The binder covers a mostly hydrophobic surface where two parts of the target meet: the exposed faces of several helices and a long loop running beside them. The target is a CHAT domain-containing protein from Nostocales, and the binder is a 64-residue minibinder. Structures and effects alike were computed, by predicting each complex and judging its interface; nothing here was measured.

Target sequence: MQQTNTSLSGQQRKELQLALIDAFPNTASLEQMLAFELDINLRAIADEGSLQDIVFKLIQTTIAQGWVKDLVYAACNSNPGNQQLRAIARGILPNHDLETSSVFSPNISQKQTNQQQKILILTAIPHELRLDREIREIEEAIRRATNRDLFEIRIRTAVRPQDIRRVIAEEQPQIVHFCGHGLEDGSLLLEDDGGNSKPVAPKGLASLFKLHADYVKCVLLNACYSEKPAVAISQYINYAIGMNQPIEDKAAIAFAQGFYDGLGYKNLGNQDVFQRAFDEGMVAIEMENIAQGSIPVLKKTRAAKFAREDQIFS

Starting binder sequence: PNFDPDGLDDPAQLERLARYVIEQGVEKPSARVRFELRFAGLAFTREQWTAFKRIFKRVYAELQ

Folding the sequences together gives this model.
Amino acid sequence: MQQTNTSLSGQQRKELQLALIDAFPNTASLEQMLAFELDINLRAIADEGSLQDIVFKLIQTTIAQGWVKDLVYAACNSNPGNQQLRAIARGILPNHDLETSSVFSPNISQKQTNQQQKILILTAIPHELRLDREIREIEEAIRRATNRDLFEIRIRTAVRPQDIRRVIAEEQPQIVHFCGHGLEDGSLLLEDDGGNSKPVAPKGLASLFKLHADYVKCVLLNACYSEKPAVAISQYINYAIGMNQPIEDKAAIAFAQGFYDGLGYKNLGNQDVFQRAFDEGMVAIEMENIAQGSIPVLKKTRAAKFAREDQIFS
Amino acid sequence: PNFDPDGLDDPAQLERLARYVIEQGVEKPSARVRFELRFAGLAFTREQWTAFKRIFKRVYAELQ
């Protein structure tokens, strides 16, 4: 390190002394910090007196010898939660205050919450080329995610109403993704026992998800005219996504790609993960130069349920 | 150069990290280096840091 802070003000020296005593309240703890972090023998610097006297002599020595910054780095490494150390470090260390980057800018892999996220993908009438493409793109997006090990994908095709009821109960997913078709009245097309179309009304879908609201956090209905069932489902599920009008196959696929790309990004604390995933899906449509970026809609019931979900997620 | 914050016990990742840090011009695994890595999201325990320092010294010698 070629550039050193060669002097501290009298006030900074006092604050550093108080911070070191607060962080290392006895000679043994101070000695251990110096030995581990700097390979320095405290007794060779200051052997006698009160802790105050020892810390004063230590600070004087580090300033005179030009390593006071190394002392501050070492102290912060040993007691990173100490608020007094953080405060004085802001004034002494040039790259530590509110900056988010360091001298090193390594690519840090995902650090996401430890919560398992099971994605249940449901299709009906599986002879549609678009549905197969959408499923492949969802699997690819999760496989490429930096935190892909936190996700588990389950796929069920040709679902009848009883199949969807059974599989949601059995799998207990956090995310339910429907790939398929909808009717203008908001019904989603499932299958009957003969493999023919079976419409299921928004009210029936909402009743189903009400029973599973303890673990289902997000329902994505990638089907034309799915805003009505999304509104109905959002009465019970924190995030419900639907399409407010017909959507082209390319836009539906792009939205799914962007959504799951965004879902796989690092969660930085209290970030709204599903809102970000939705926003990434909208951007993905726009970046494909498709004029349908306003067709997907997100319905949230977050305001009334927020306090209960904080306790569930903690 | 992707580094997993939860992989600081993995010798292969520590070796890749040491190569990266040396390529940035670092010659010693100092207290400043540990501080900067924690600020960048790589928070070492004392045991993990001890292992990293050993790997760093070995990798540095190999690159001379």

On the target, the helices contribute Phe36, Glu37, Tyr73, Ala74, Cys76 and Asn77, while the loops contribute Pro80, Leu93, His96 and the stretch from Ser102 to Ser109, with Lys111 just beyond. The starting binder laid its N-terminal loop along the target's Asn107 to Ser109. Its helix 1 and helix 2 enclosed the target's Phe104, and helix 2 also reached Tyr73 and Asn77. Helix 3 touched Phe36 at the edge. Each step below was made on the working design, the best found up to that point.

## Step 1: F3L and Y20F

Together, F3L in the N-terminal loop and Y20F in helix 1 were predicted to weaken binding, and the working design stayed unchanged. Phe3 had touched the target's Pro106 and shared backbone hydrogen bonds with Asn107 and Ser109; Leu3 rested on Ile108 instead. Tyr20 had hydrogen-bonded to the backbone of Ser105, whereas Phe20 only touched Phe104. Phenylalanine has no hydroxyl, so losing that polar link may have contributed.

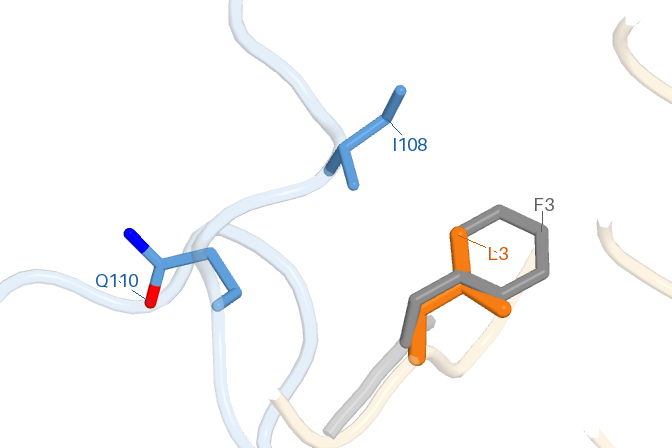
Close-up of F3L, with the old side chain gray, the new one orange and the target's Ile108 and Gln110 blue. These views use one predicted model apiece and draw its polar contacts as dashes; the description keeps to bonds found in a majority of the models.

## Step 2: A31I and V33A

The paired helix 2 swaps A31I and V33A were predicted to be strongly deleterious and were dropped. Ala31 had sat against the target's Tyr73 and Ala74, its backbone bonded to Asn77, and Val33 had touched Phe104. With both changed, the prediction gave no reliable placement of the binder, so there were no new contacts to compare. Size is a possible factor: isoleucine is much bulkier than alanine, and alanine covers less than valine.

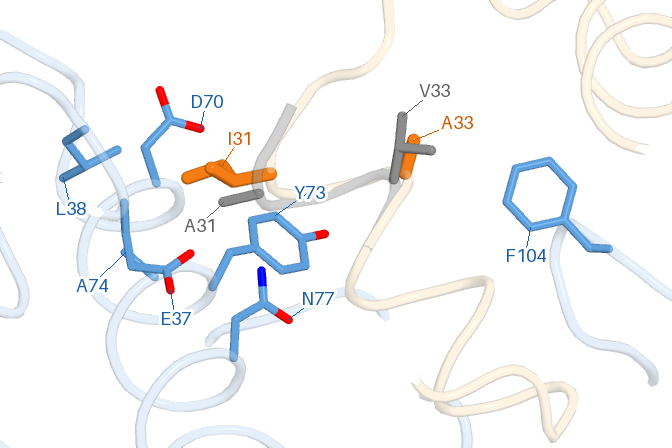
Close-up of A31I and V33A beside the target's Tyr73, Ala74, Asn77 and Phe104.

## Step 3: Y20F and F35L

Predicted affinity fell sharply when Y20F was combined with F35L in helix 2, and neither swap was kept. Phe35 had been surrounded by the target's Tyr73, Cys76, Leu93 and His96, with its backbone bonded to Asn77. Tyr20 had held the backbone of Ser105. The variant's docking could not be predicted with confidence. Leucine lacks an aromatic ring, which may matter in a site lined by Tyr73 and His96, but the pair leaves the blame unassigned.

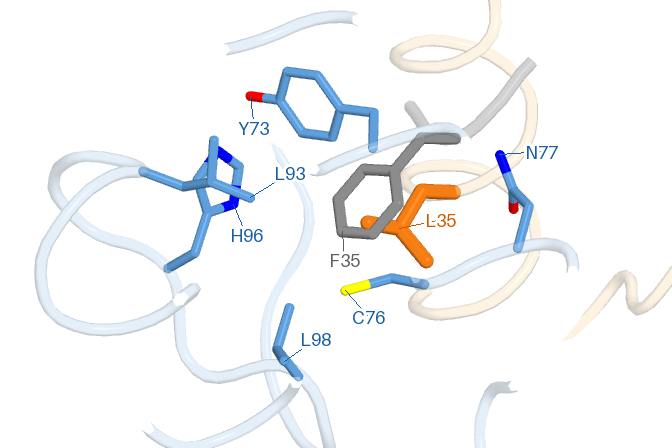
Close-up of F35L among the target's Tyr73, Cys76, Leu93 and His96.

## Step 4: Y20W and V26A

Y20W, in helix 1, and V26A, in the loop after it, were predicted to be neutral as a pair, and the working design was retained. Trp20 lost the hydrogen bond to Ser105's backbone but lay across the target's Phe104, Ser105 and Pro106. Ala26 gave up Val26's contact with Phe104. The broad aromatic surface of tryptophan may have offset these losses.

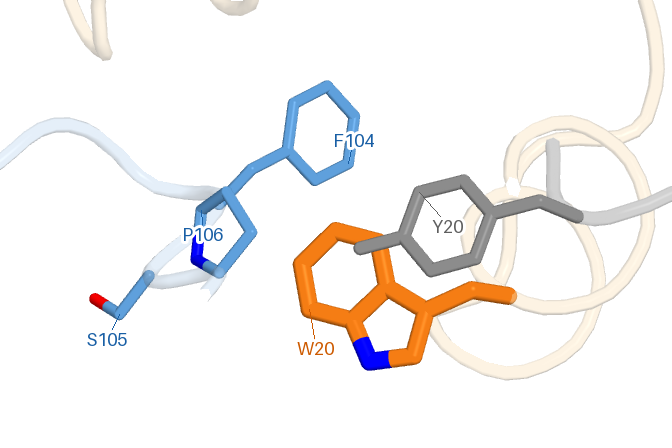
Close-up of Y20W against the target's Phe104, Ser105 and Pro106.

## Step 5: F3L and P5K

Binding was predicted to be essentially unchanged by F3L and P5K, two swaps in the N-terminal loop, and the working design stood. Leu3 kept the backbone hydrogen bonds with the target's Asn107 and Ser109, though it no longer touched Pro106. Pro5 had rested on Ile108 and Lys111; Lys5 instead paired backbone to backbone with Ser109. Elsewhere, Ala40 lost Pro106. Backbone bonding depends less on side-chain identity, which may explain the tolerance.

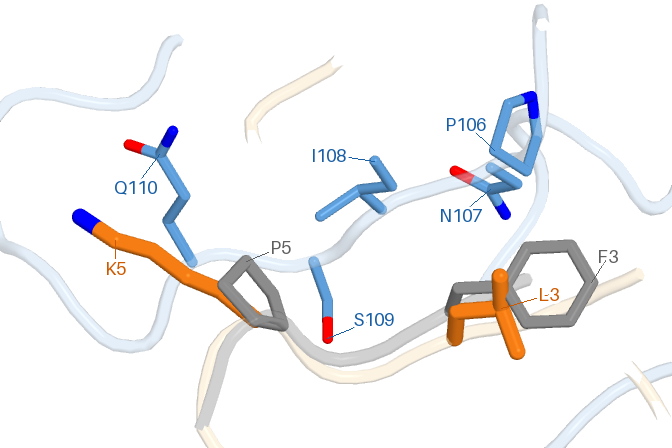
Close-up of F3L and P5K along the target's Asn107, Ile108 and Ser109, with the old binder laid onto the new pose.

## Step 6: F35H and E36V

Neighboring swaps in helix 2, F35H and E36V, were predicted to weaken binding severely and were not carried forward. Phe35 had filled the space beside the target's Tyr73, Cys76, Leu93 and His96, while Glu36 had lain along Val103 and Phe104. No dependable bound arrangement emerged for the variant. Histidine is more polar than phenylalanine and may suit this largely hydrophobic site less well, though E36V could also have contributed.

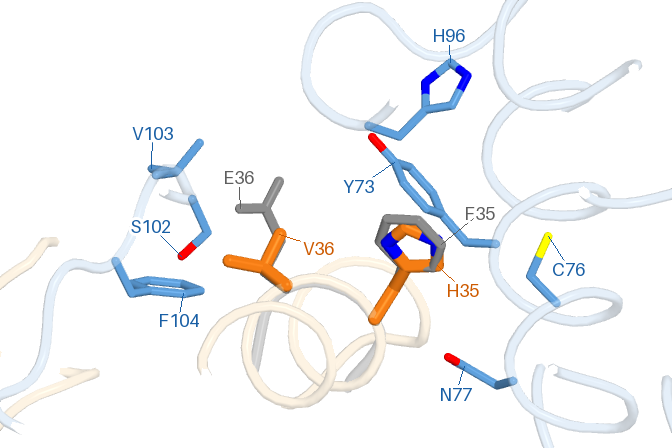
Close-up of F35H and E36V near the target's Tyr73, His96, Val103 and Phe104, with the variant laid onto the earlier pose.

## Step 7: P5L and V33A

P5L in the N-terminal loop, joined with V33A in helix 2, was predicted to be highly deleterious; the working design was left alone. Pro5 had touched the target's Ile108 and Lys111, and Val33 had touched Phe104. Again the binder's position could not be predicted reliably. Alanine offers less hydrophobic surface to Phe104, a plausible but unisolated cause.

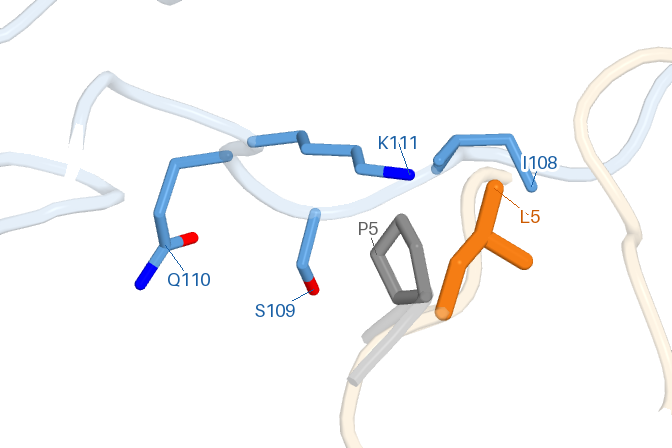
Close-up of P5L near the target's Ile108 and Lys111, with the variant laid onto the earlier pose.

## Step 8: F39E and Q48S

F39E in helix 2 and Q48S in helix 3 were together predicted to strengthen binding, and both entered the working design. Phe39 had rested on the target's His96 and Ser101; Glu39 made only a glancing contact with His96. Residue 48 had no steady target contact before or after. The listed contacts therefore do not explain the gain. One possibility is that a charged side chain suits this lightly held position better than an exposed aromatic one.

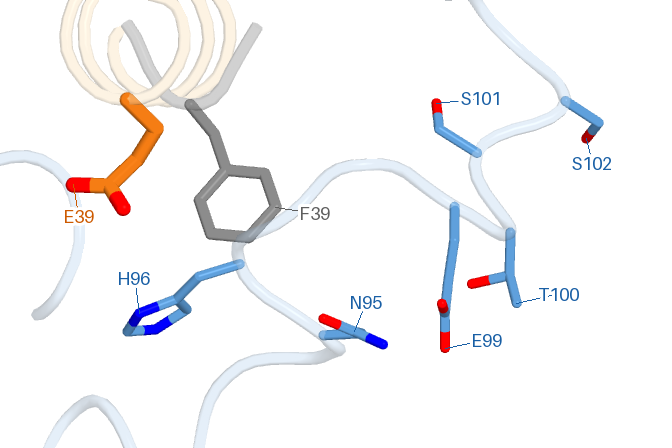
Close-up of F39E near the target's His96 and Ser101.

## Step 9: F3M and R34Q

Predicted affinity dropped steeply with F3M in the N-terminal loop and R34Q in helix 2, so the working design kept Phe3 and Arg34. Met3 formed backbone hydrogen bonds with the target's Asn107 and Ser109, where Phe3 had made only slight contact in the current pose. Gln34 hydrogen-bonded to Asn77 but lost Arg34's salt bridge with Glu37. The binder also shifted, and Trp49 left Phe36. Losing the charge pair is a likely contributor, since glutamine is neutral.

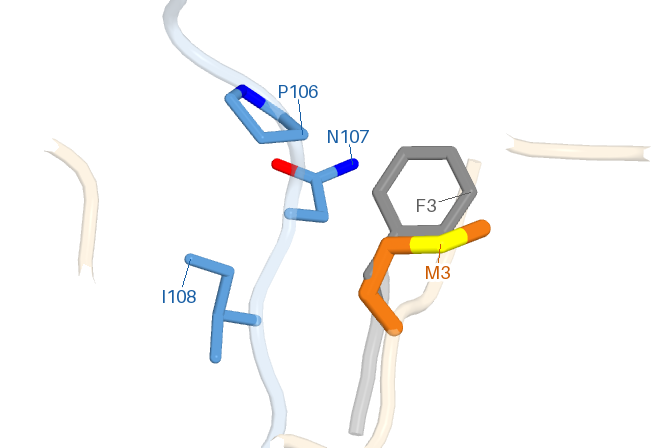
Close-up of F3M beside the target's Pro106, Asn107 and Ile108, with the old binder laid onto the new pose.

## Step 10: D4N and E36Q

The combination of D4N in the N-terminal loop and E36Q in helix 2 was predicted to be neutral, leaving the working design in place. Asn4 brushed the target's Ser109, which Asp4 had not steadily touched. Gln36 kept Phe104, added Val103 and hydrogen-bonded to Asp97. The pose shifted, and Phe35 gained Leu98. Neutral glutamine may sit more easily than glutamate beside acidic Asp97, yet these extra contacts brought no predicted gain.

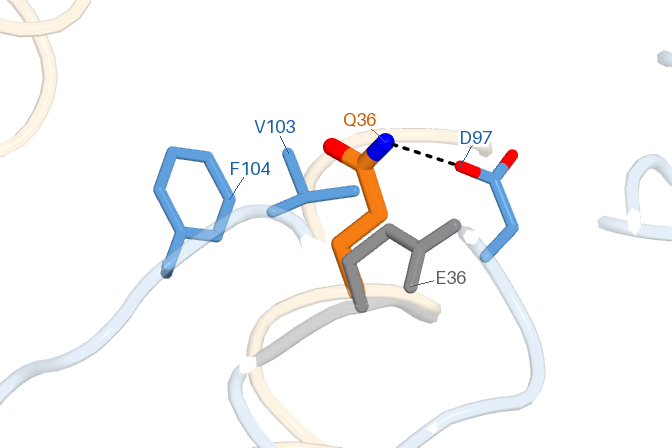
Close-up of E36Q beside the target's Asp97, Val103 and Phe104, with the old binder laid onto the new pose.

## Step 11: Q24N and L42G

Q24N in helix 1 and L42G in the loop after helix 2 were predicted to weaken binding by a wide margin, and both were discarded. Gln24 had lain on the target's Phe104; Asn24 instead touched Val103 and Ser105 and bonded to Val103's backbone. Gly42 lost Leu42's contact with Ile108. The binder moved, with Val26 and Val33 leaving Phe104 and Tyr20 leaving Pro106, despite new contacts at Val103. Glycine has no side chain to cover Ile108, which may be part of the cause.

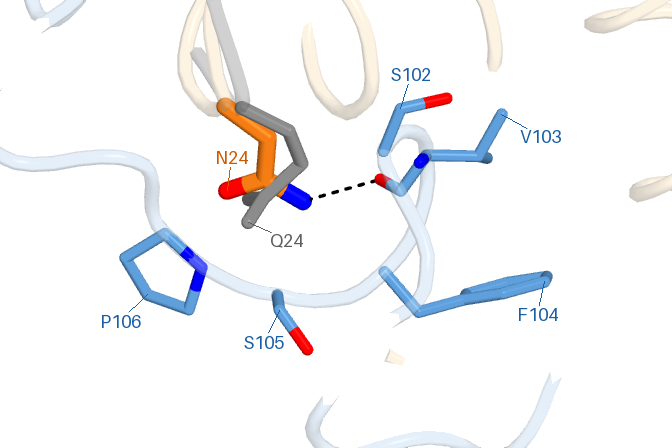
Close-up of Q24N near the target's Val103, Phe104 and Ser105, with the old binder laid onto the new pose.

## Step 12: A31L and R32L

Two adjacent leucines in helix 2, A31L and R32L, were predicted to be strongly deleterious, so the working design did not change. Ala31 had fitted against the target's Tyr73 and Ala74 with a backbone bond to Asn77, and Arg32 had lain on Tyr73. The model found no trustworthy placement for the variant. Leucine's greater bulk at position 31 is one possible reason, but R32L was not tested separately.

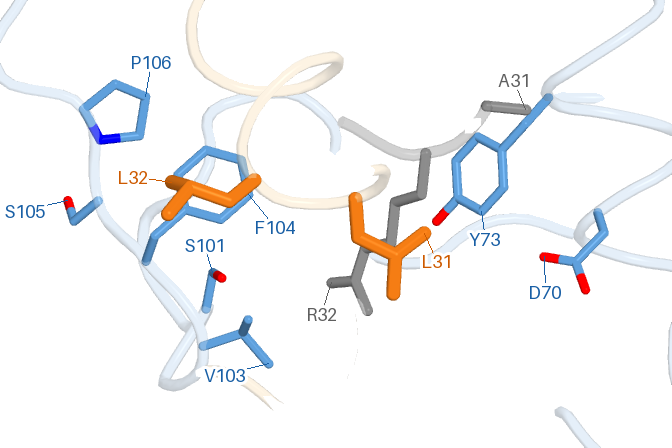
Close-up of A31L and R32L near the target's Asp70 and Tyr73, with the variant laid onto the earlier pose.

## Step 13: R38I and T50L

With R38I in helix 2 and T50L in helix 3, predicted affinity fell heavily, and the swaps were abandoned. Arg38 had hydrogen-bonded to the target's Asn77 and rested on Pro80; Ile38 barely met Asn77. Thr50's faint contact with Phe36 disappeared, as did Trp49's firmer one, in a shifted pose. Isoleucine's side chain cannot hydrogen-bond, which may help explain the loss.

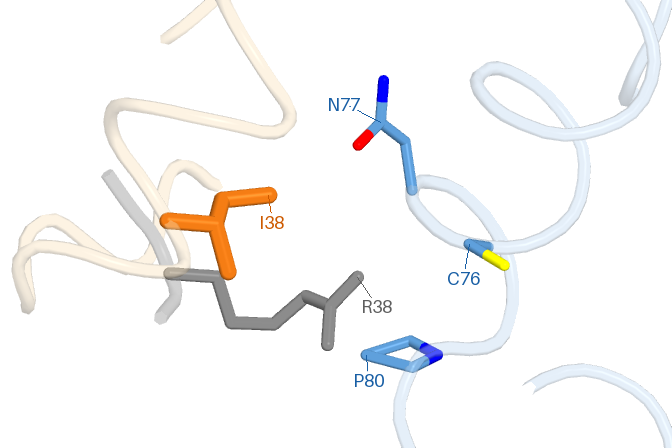
Close-up of R38I near the target's Asn77 and Pro80.

## Step 14: F3M and L42F

F3M in the N-terminal loop and L42F in the loop after helix 2 were predicted to be deleterious, and the working design was kept. Neither new side chain held a steady target contact: Met3 lost Phe3's light touch on Asn107 and Ile108, and Phe42 lost Leu42's contact with Ile108. The pose shifted, separating Tyr20 from Pro106 and Gln24 from Phe104. Phenylalanine's larger size may have suited position 42 poorly.

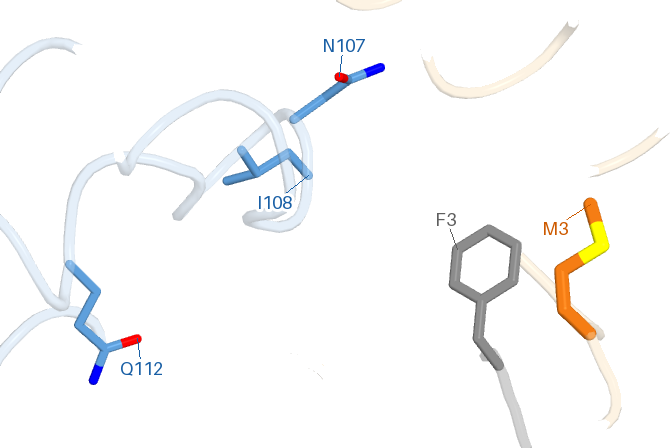
Close-up of F3M near the target's Asn107 and Ile108.

## Step 15: P5I and L37I

P5I in the N-terminal loop and L37I in helix 2 were predicted to weaken binding greatly, and neither was retained. Ile5 gained contact with the target's Ile108 and Gln110, where Pro5 had none that was steady in the current pose. Residue 37 had no steady contact either way. Gln24 moved from Phe104 to Val103 as the binder shifted. These contacts do not account for so large a loss.

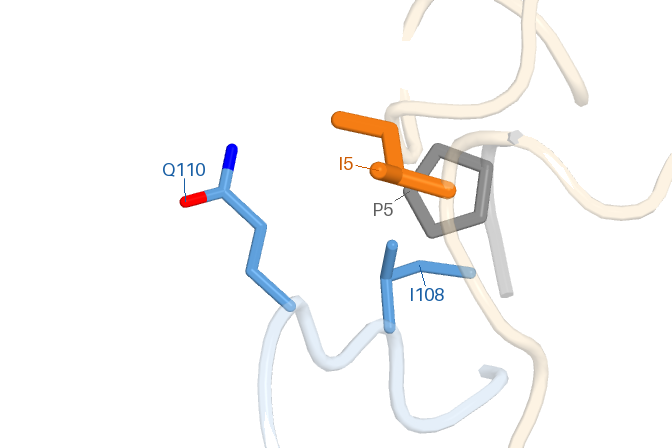
Close-up of P5I beside the target's Ile108 and Gln110, with the old binder laid onto the new pose.

## Step 16: V26F and R46K

V26F, in the loop between helices 1 and 2, and R46K, in helix 3, were predicted to be beneficial together and were added to the working design. Phe26 kept the target's Phe104 and added Val103, while Lys46 preserved Arg46's contact with Phe36. The pose shifted: Phe3 gained a backbone hydrogen bond to Ser109, and Ala40 reached Phe104. Phenylalanine's larger hydrophobic surface plausibly helped, although the pair was not separated.

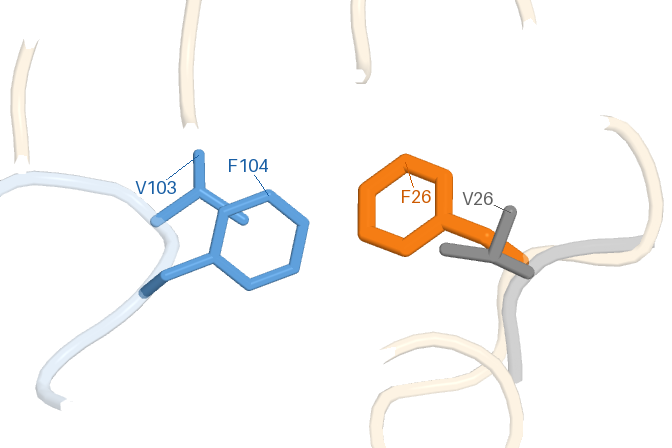
Close-up of V26F against the target's Val103 and Phe104, with the old binder laid onto the new pose.

## Final design and what this target favors

The best design overall carried F39E, Q48S, V26F and R46K, and was predicted to bind far better than the starting binder.

Final binder sequence: PNFDPDGLDDPAQLERLARYVIEQGFEKPSARVRFELREAGLAFTKESWTAFKRIFKRVYAELQ

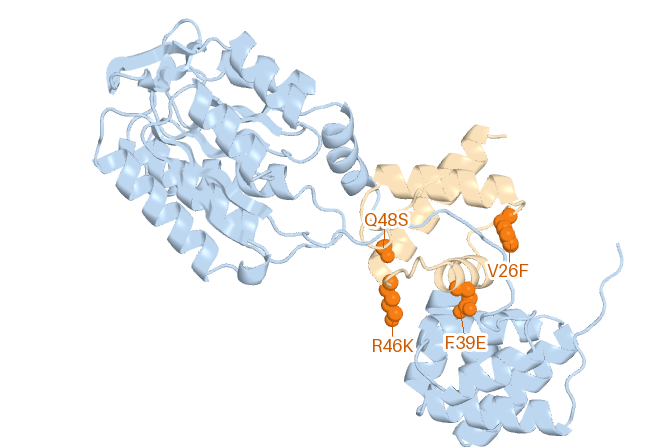
The whole final complex, with the target pale blue, the binder pale orange and the side chains that differ from the start shown as orange spheres.

The predictions favor a hydrophobic center with polar anchors around it. Position 35 appears to need phenylalanine among the target's Tyr73, Cys76, Leu93 and His96; leucine and histidine both appeared in badly losing pairs. Beside it, position 31 favors small alanine, since both pairs with a larger residue there failed. Around the target's Phe104, valine at 33 and a broad aromatic at 26 are favored, though alanine at 26 was tolerated alongside Y20W. Tyrosine at 20 can hold Ser105's backbone, and tryptophan may substitute through wider contact.

Arginine at 34 pairs with the target's Glu37, and arginine at 38 serves Asn77 and Pro80; replacing either coincided with a large predicted loss. Position 46 accepted lysine for arginine, keeping contact with Phe36. Leucine at 42 suits Ile108 better than glycine or phenylalanine, as far as paired swaps can show. In the N-terminal loop, backbone bonds to Asn107 and Ser109 recur, but they did not rescue the F3M and R34Q pair. Proline at 5 is the cautious choice: lysine was tolerated, while leucine and isoleucine appeared in losing pairs.

The main things to avoid are bulk at 31, loss of the aromatic ring at 35 and loss of positive charge at 34 or 38. Contact alone is an unreliable guide: glutamate at 39 touched the target less than phenylalanine did, yet belonged to a pair predicted to help. Because every step combined two swaps, these position-by-position preferences remain inferences.